Mutating a nanobody against a HicA family toxin

The surface that this nanobody covered was mostly one loop of the target, together with the strand leading into it and part of a nearby helix. It offered both hydrophobic side chains and exposed backbone groups able to form hydrogen bonds. The target was a HicA family toxin of a type II toxin-antitoxin system from Candidatus Accumulibacter. All structures and outcomes described here were computed, and none was measured in an experiment.

Target sequence: MTPPTVSNVEKFAKLRRALADMAGSANTSSRGFAALLREFGFCLRPPGGTGHVVVTHPAFMLGPDDEANYNGEHGKGNAIKRPYIKKFLKLVDSNKEALEGYLK

Starting nanobody: QVQLQESGGGLVQAGGSLTLSCAVSGLTSDSFAMGWFRQAPGKEREFVAAINWQYGKSYYTDSVKGRFTISRDNAKNTVFLQMNSLKPEDTAVYYCAALDTRRSPRWTRPEEYAYWGQGTQVTVSS

Predicted complex (target, then binder):
């Protein structure tokens, strides 16, 4: 009996847990948050003068420009505010099936 | 070269159904969304529906939700728009389009689409 492949479902669950842990943390580094988003497959464009990072994903549409942005700390410190992390937690939950397929 | 060709348009009575097809060639990666747009006389081209090529997640404008279904068949390189419960206000030229999902976060804006078909006329009579 061959065990079921654990690739895409377990990979989503592992990454989602890491994101949820960050959302419960008092202090999450910008670098760590960006690395986790890249593990989900998000494409991050560097901030311009405003410090906001623009985000896309190859597997699903993100909302209007403002919904997929976060402030990446340009001139404002190296920590990501918890509401941005919670926004992305909701975003990955809303797109779970697309992310599970992408993460194979 | 990415090429898109629509078919299946025509004249249909209100309440009727029609299926549009879009034949797709020249795609070099799976990171595309395929969209349907429509343009009625005197109006700007408007978003109807979009589908992710690889994973199948779909989106609809509010006025077609529950009546239209976008789908794709990767083996045939074809995207479909099943249109049910058609109304006279659905009369338009329907266009198939493609965009690169890594470059464009919004799939509802026609200016984000790099490739377009020639359009197919759908006319819904009263």
């Amino acid at each position: 009996m061959t065990p079921p492949t654990v690739s895409n479902v377990e990979k989503f669950a592992k990454l989602r847990r890491a994101l949820a842990d960050m959302a419960g943390s008092a202090n999450t580094s910008s670098r760590g948050f960006a690395a986790l988003l890249r593990e989900f497959g998000f494409c991050l464009r560097p901030p311009g003068g405003t410090g906001h990072v623009v985000v896309t994903h190859p597997a699903f549409m993100l909302g209007p420009d403002d919904e997929a942005n976060y402030n990446g700390e340009h001139g404002k410190g190296n920590a990501i505010k918890r509401p941005y992390i919670k926004k992305f937690l909701k975003l990955v939950d809303s797109n779970k099936e697309a992310l599970e397929g992408y993460l194979k | 070269q990415v090429q898109l060709q629509e078919s299946g348009g025509g004249l249909v009575q209100a309440g009727g159904s029609l299926t549009l097809s879009c034949a797709v060639s020249g795609l070099t990666s799976d990171s595309f969304a395929m969209g349907w747009f429509r343009q009625a006389p005197g109006k700007e081209r408007e978003f109807v529906a979009a589908i992710n090529w690889q994973y199948g997640k779909s989106y609809y404008t509010d006025s077609v939700k529950g009546r239209f279904t976008i789908s794709r068949d990767n083996a045939k390189n074809t995207v479909f728009l099943q249109m049910n419960s058609l109304k006279p206000e659905d009369t338009a030229v329907y266009y198939c389009a493609a965009l690169d999902t890594r470059r464009s976060p919004r799939w509802t804006r026609p200016e984000e689409y790099a490739y377009w078909g020639q359009g197919t006329q759908v006319t819904v009579s009263s």

Residues are numbered sequentially along each chain, not by an antibody scheme. Every mutation was in the binder, and each mutant was built on and compared with the running best, initially the starting design.

At the start, the binder's CDR2 loop used Asn52 to hydrogen bond to the backbone of target Pro58 and Ala59, and Tyr59 to bond to that of target Met61. Its Tyr55 and Lys57 lay alongside. From CDR3, Thr101, Arg102, Pro105, Trp107 and Thr108 covered the target between Thr56 and Met61.

The first mutant, Pro105Lys, was predicted to bind more weakly. The proline in CDR3 had rested against target Thr56, and the mutant could not be placed reliably on the target. Proline restricts the backbone, so a flexible, charged lysine may have loosened the loop as well as disturbing that contact.

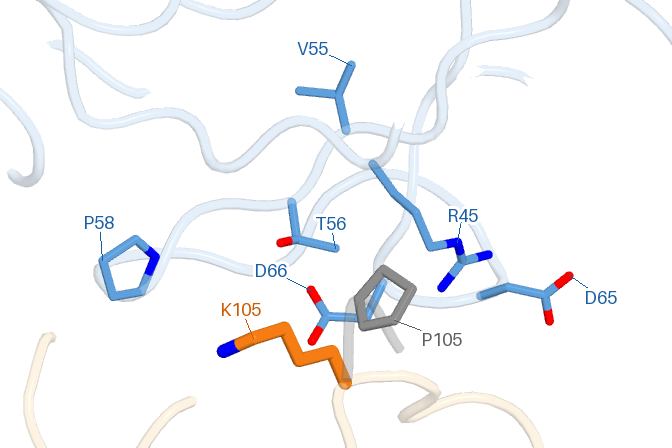
Pro105Lys near target Arg45, Thr56 and Asp66, with the old side chain in gray, the new one in orange and target residues in blue. The close-ups each come from a single predicted structure, whose polar contacts are dashed; a bond that most other predictions lack is treated as absent in the text.

Tyr55His, Arg103Trp and Trp107Tyr together gave a predicted loss. Tyr55 had lain against target Ala59, Gly101 and Tyr102, Arg103 had only grazed target Arg45, and Trp107 had covered target Ala59, Phe60 and Met61. With the mutant's position uncertain, the loss could not be traced to any one change.

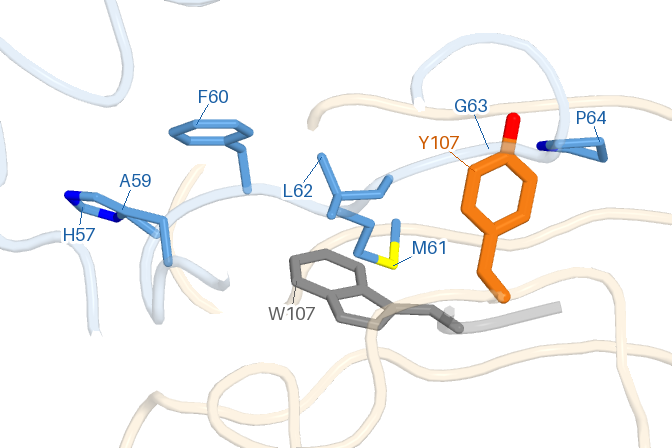
Trp107Tyr beside target Ala59, Phe60, Met61 and Leu62.

Predicted binding was also weaker with Tyr55Arg, Tyr59Phe and Thr108Leu. Phenylalanine lacks the hydroxyl with which Tyr59 bonded to the backbone of target Met61, a residue that Thr108 also touched, and arginine brought charge to a largely nonpolar contact. Either could have mattered, but no dependable structure emerged to tell.

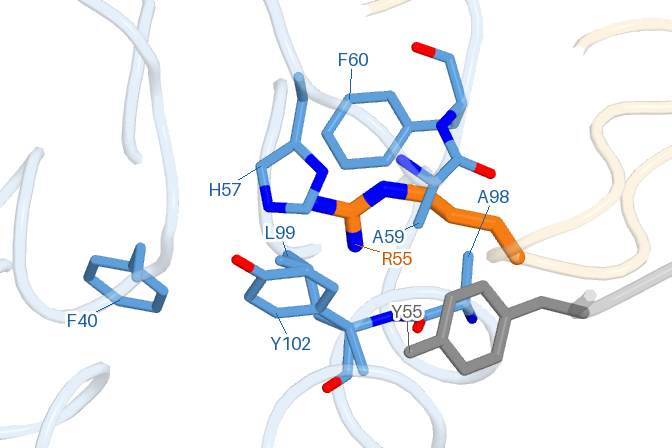
Tyr55Arg, laid onto the earlier design's pose, near target Ala59, Phe60, Ala98 and Tyr102.

Pro105His was predicted to be damaging. As with lysine, the contact with target Thr56 gave way to an uncertain binding mode. Two quite different replacements had now fared poorly on their own, suggesting that proline's compact, rigid ring suited this spot.

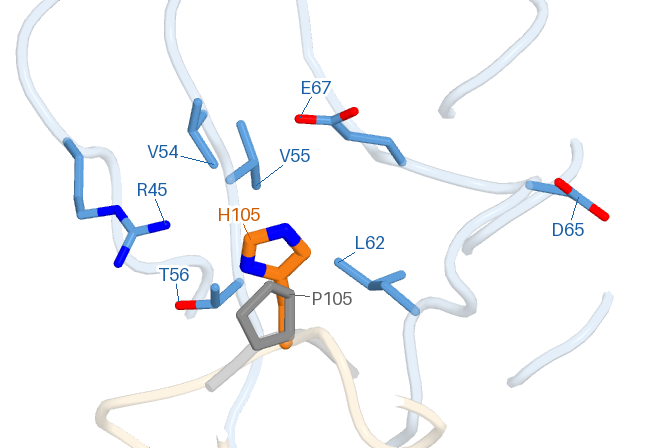
Pro105His near target Arg45, Thr56 and Leu62.

The combination of Tyr55Glu, Thr101Arg and Pro105Ala was predicted to destabilize the complex. It removed the tyrosine ring from target Ala59, the threonine that bonded to the backbone of target Pro58, and the proline beside target Thr56. The new contacts could not be established, and the three effects could not be separated.

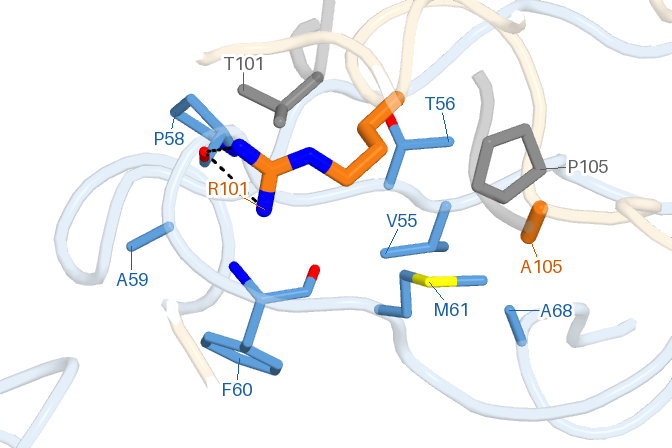
Thr101Arg and Pro105Ala near target Thr56, Pro58 and Met61.

A mutant carrying Lys57Arg, Tyr59Phe and Ser104Tyr was predicted to bind more weakly. Lys57 had leaned on target Phe60, while Ser104 had just brushed target Thr56. Again there was no trustworthy placement. The missing Tyr59 hydroxyl was one possible cause, and the added bulk at position 104 another.

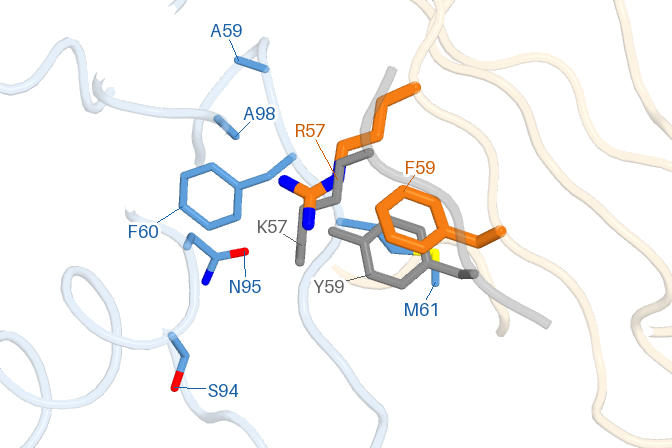
Lys57Arg and Tyr59Phe near target Phe60, Met61 and Asn95.

Tyr55His, Arg103Ile and Arg106Pro brought a predicted loss. Besides the tyrosine beside target Ala59, this replaced two arginines with only faint contacts, Arg103 to target Arg45 and Arg106 to target Gly63, Pro64 and Asp65. A new proline could have reshaped CDR3, but the mutant's pose was too uncertain to support an explanation.

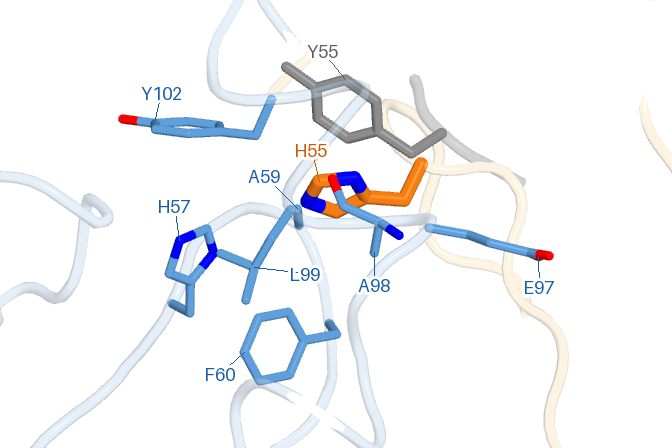
Tyr55His, laid onto the earlier design's pose, near target Ala59, Ala98 and Tyr102.

Ser31Glu, Thr101Val and Arg102Leu were together predicted to be advantageous, and this mutant became the running best. Position 31, in CDR1, made no steady contact before or after. Val101 gave up threonine's hydrogen bond to the backbone of target Pro58 but stayed against that residue. Leu102 kept the bond from its own backbone to target Thr56 and added a contact with Pro58.

Elsewhere, binder Tyr55 reached target Pro58 and binder Pro105 reached target Ala68, while Asn52 lost its bond to target Ala59. Surrounding a proline ring with hydrophobic side chains plausibly outweighed the lost hydrogen bonds, although none of the three mutations was tested alone.

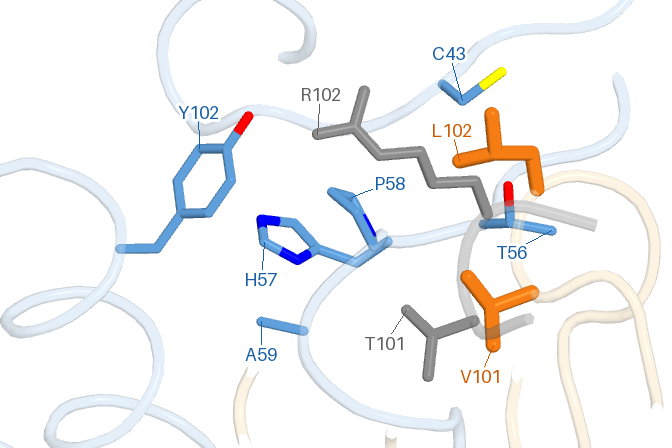
Arg102Leu and Thr101Val beside target Cys43, Thr56, His57 and Pro58.

On this new background, Tyr59Asn, Leu102Phe and Thr108Arg produced a large predicted loss. Tyr59 and Thr108 had both touched target Met61, and Leu102 had sat against target Pro58, so two hydrophobic contact sites were altered at once. Asparagine can form hydrogen bonds but has much less reach than tyrosine. No reliable pose showed which change mattered most.

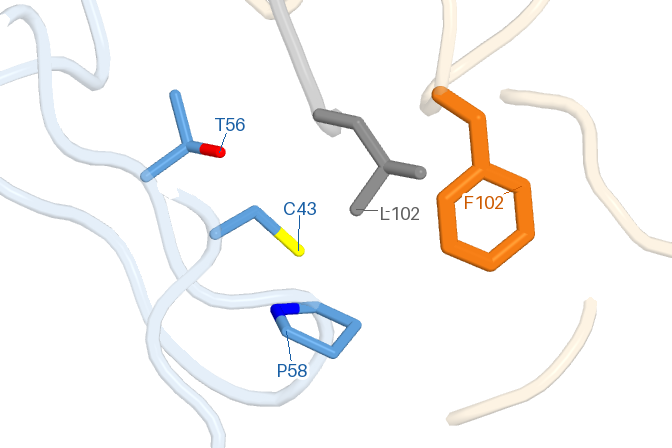
Leu102Phe near target Cys43, Thr56 and Pro58.

The single mutation Tyr55Ser was predicted to tighten binding and was carried forward. The tyrosine had contacted target Pro58, Ala59 and Tyr102 without a hydrogen bond. Serine bonded to the backbone of Ala59 and touched both that residue and target Ala98.

The rest of the interface shifted too. Binder Ala33 met target Met61, and Gln54 met target Pro58 and Ala59. Three contacts disappeared, those of binder Pro105 with target Ala68, Trp107 with target Phe60 and Thr108 with target Met61. A short hydroxyl side chain probably let CDR2 settle closer to the target backbone. The histidine, arginine and glutamate tried here earlier were all larger, though each had come with other mutations.

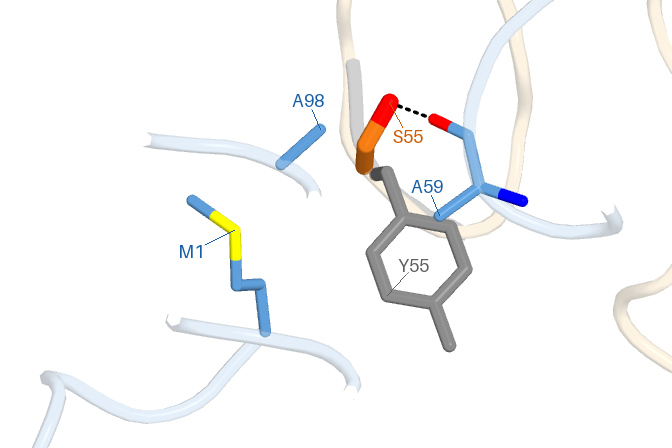
Tyr55Ser near target Ala59 and Ala98, with the old binder laid onto the new pose.

With Tyr59Leu, Leu102Tyr and Trp107Tyr, predicted binding was far weaker. In the running best, Tyr59 bonded to the backbone of target Met61, Leu102 lay against target His57 and Pro58, and Trp107 touched Met61 and bonded to the backbone of target Leu62. The mutant had no well-defined placement. Like the previous large loss, it combined removal of Tyr59 with an aromatic ring at position 102, making both suspect.

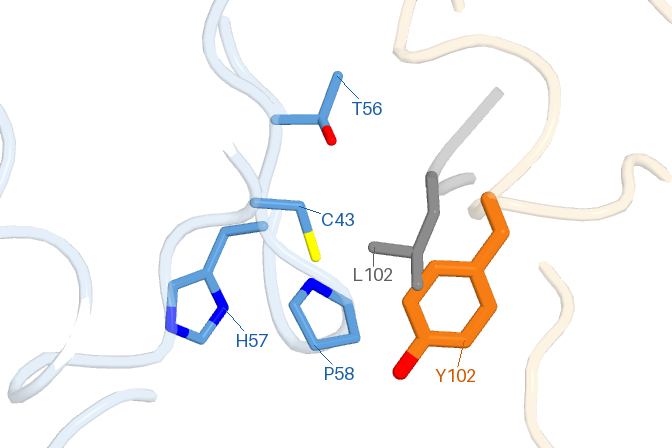
Leu102Tyr near target Cys43, Thr56, His57 and Pro58.

Arg103Gln was predicted to be tolerated, with no clear change, and the running best stood. Arg103 had been hydrogen bonded to target Arg45 through its own backbone, whereas glutamine reached the same residue with its side chain. One polar link apparently substituted for the other, and removing a positive charge near the target arginine brought no evident benefit.

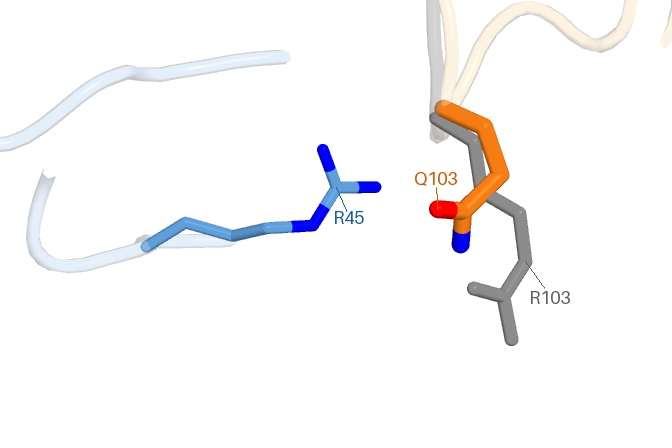
Arg103Gln beside target Arg45.

Leu102Glu was predicted to destabilize the complex. Glutamate preserved the backbone bond to target Thr56 and touched target Cys43, but it lost leucine's contacts with target His57 and Pro58. A new bond from binder Lys57 to the backbone of target Ser94 did not make up the difference. This single change suggested that hydrophobic cover of Pro58 mattered, something a charged carboxylate provides poorly.

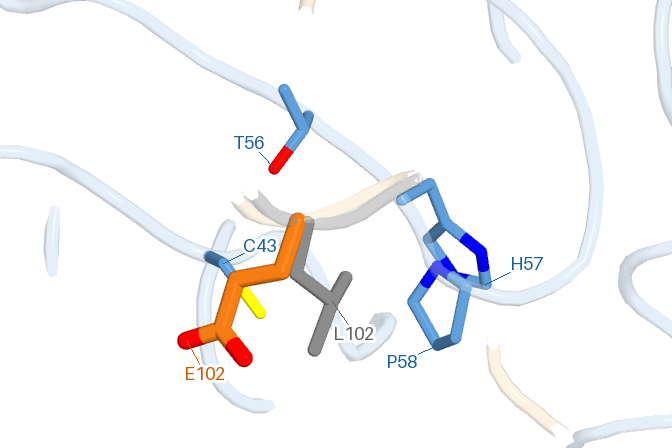
Leu102Glu near target Cys43, Thr56, His57 and Pro58.

Ser58Thr, Ser104Ala and Trp107Tyr gave a predicted gain, and all three entered the running best. Positions 58 and 104 had no steady target contact in either form. Tryptophan had touched target Met61 and Leu62 and bonded to the Leu62 backbone with its side chain. Tyrosine kept both contacts, extended them to target Gly63, and paired its own backbone with that of Leu62.

Binder Leu102 also gained target Cys43, while Gln54 left target Pro58 and Ala59. The smaller ring at position 107 may have let the two backbones approach each other. Trp107Tyr had appeared in two mutants with predicted losses, which showed how little a combination says about any one member.

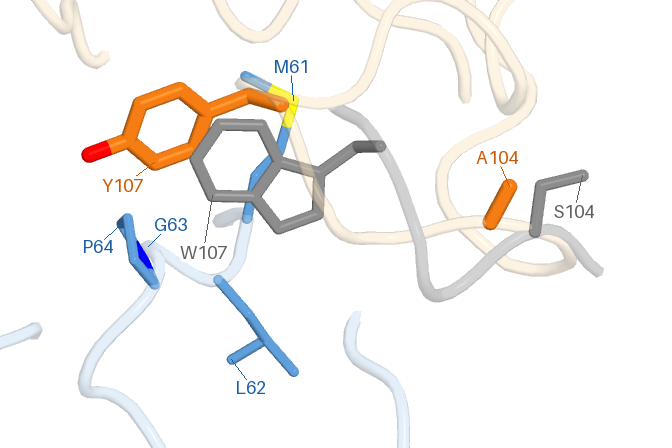
Trp107Tyr and Ser104Ala, with target Met61, Leu62, Gly63 and Pro64.

The reversion Tyr107Trp was predicted to bind more weakly. Tryptophan returned to its side-chain bond with the backbone of target Leu62. The pairing between backbones and the contact with target Gly63 vanished, as did the contact of binder Leu102 with target Cys43. Because Thr58 and Ala104 stayed in the binder, this isolated a predicted advantage for tyrosine at position 107 on this background.

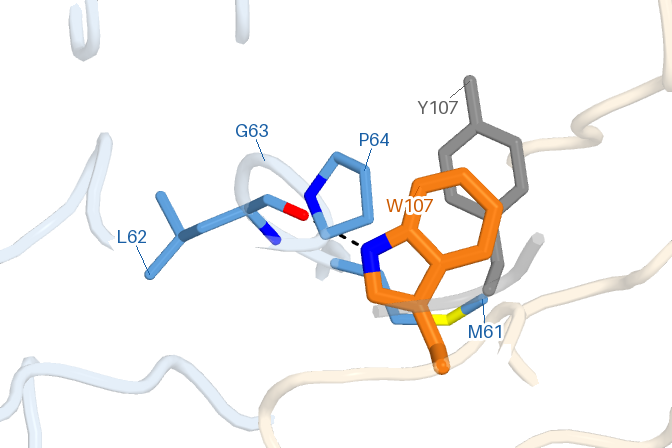
Tyr107Trp beside target Met61, Leu62, Gly63 and Pro64.

Asn52Leu, Tyr59Ile and Tyr107Leu were predicted to be severely damaging. The original residues had hydrogen bonded to the backbone of target Pro58, Met61 and Leu62 respectively, the first two through side chains, and both tyrosines had lain against Met61. The mutant could not be positioned with any certainty. Aliphatic side chains can supply neither those side-chain bonds nor a flat ring, which probably contributed, though the individual effects remained unknown.

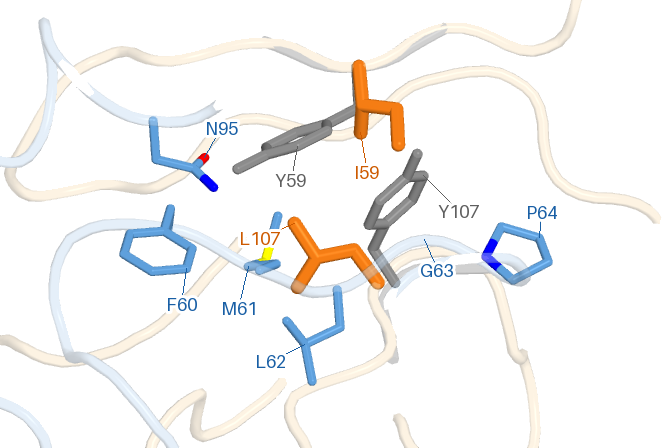
Tyr59Ile and Tyr107Leu, laid onto the earlier design's pose, near target Phe60, Met61 and Leu62.

Arg103Asn was predicted to be neutral and was not kept. Asparagine retained arginine's backbone bond to target Arg45, while binder Ser55 lost its contact with target Ala98. Together with the glutamine result, this suggested that position 103 accepted different polar side chains as long as a link to Arg45 survived.

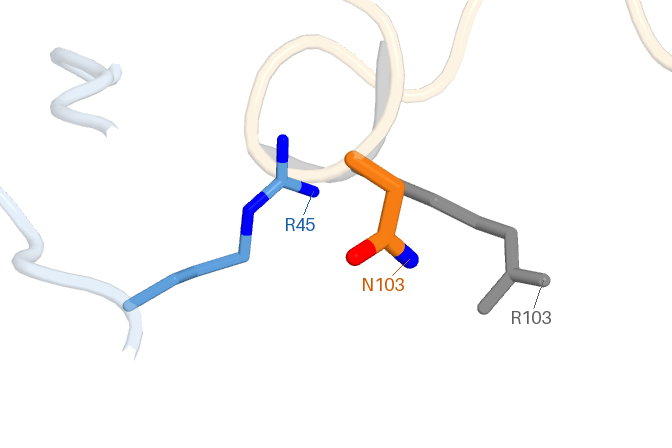
Arg103Asn beside target Arg45.

The best design overall carried Ser31Glu, Tyr55Ser, Ser58Thr, Thr101Val, Arg102Leu, Ser104Ala and Trp107Tyr. It was predicted to bind much more tightly than the starting nanobody, and its interface was modelled with confidence.

Final nanobody: QVQLQESGGGLVQAGGSLTLSCAVSGLTSDEFAMGWFRQAPGKEREFVAAINWQSGKTYYTDSVKGRFTISRDNAKNTVFLQMNSLKPEDTAVYYCAALDVLRAPRYTRPEEYAYWGQGTQVTVSS

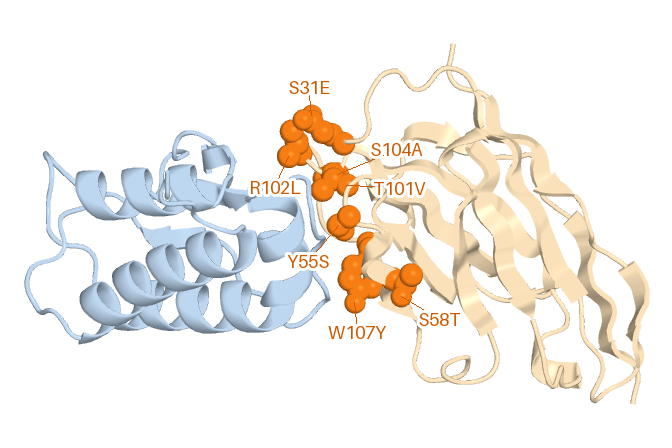
The whole final complex, with the target in pale blue, the binder in pale orange and the side chains that differ from the start as orange spheres.

The predictions favored a binder that hydrogen bonded along the backbone of the target loop while covering its hydrophobic side chains. In CDR2, that meant a short polar Asn52 for target Pro58, a small hydroxyl-bearing Ser55 for target Ala59, and Tyr59, with both ring and hydroxyl, for target Met61. In CDR3, it meant aliphatic Val101 and Leu102 around target Pro58, a rigid Pro105, and tyrosine over tryptophan at position 107, the last two pairing their backbones with target Leu62. Binder Arg106 added bonds to the backbone of target Gly63 and Asp66, and Thr108 touched target Pro64. Position 103 could be arginine, glutamine or asparagine.

The predictions argued against glutamate at binder position 102, lysine or histidine at 105, and a return to tyrosine at 55. Aromatic rings at 102 and any replacement of Tyr59 also looked best avoided, with the caution that these were only ever tried alongside other mutations.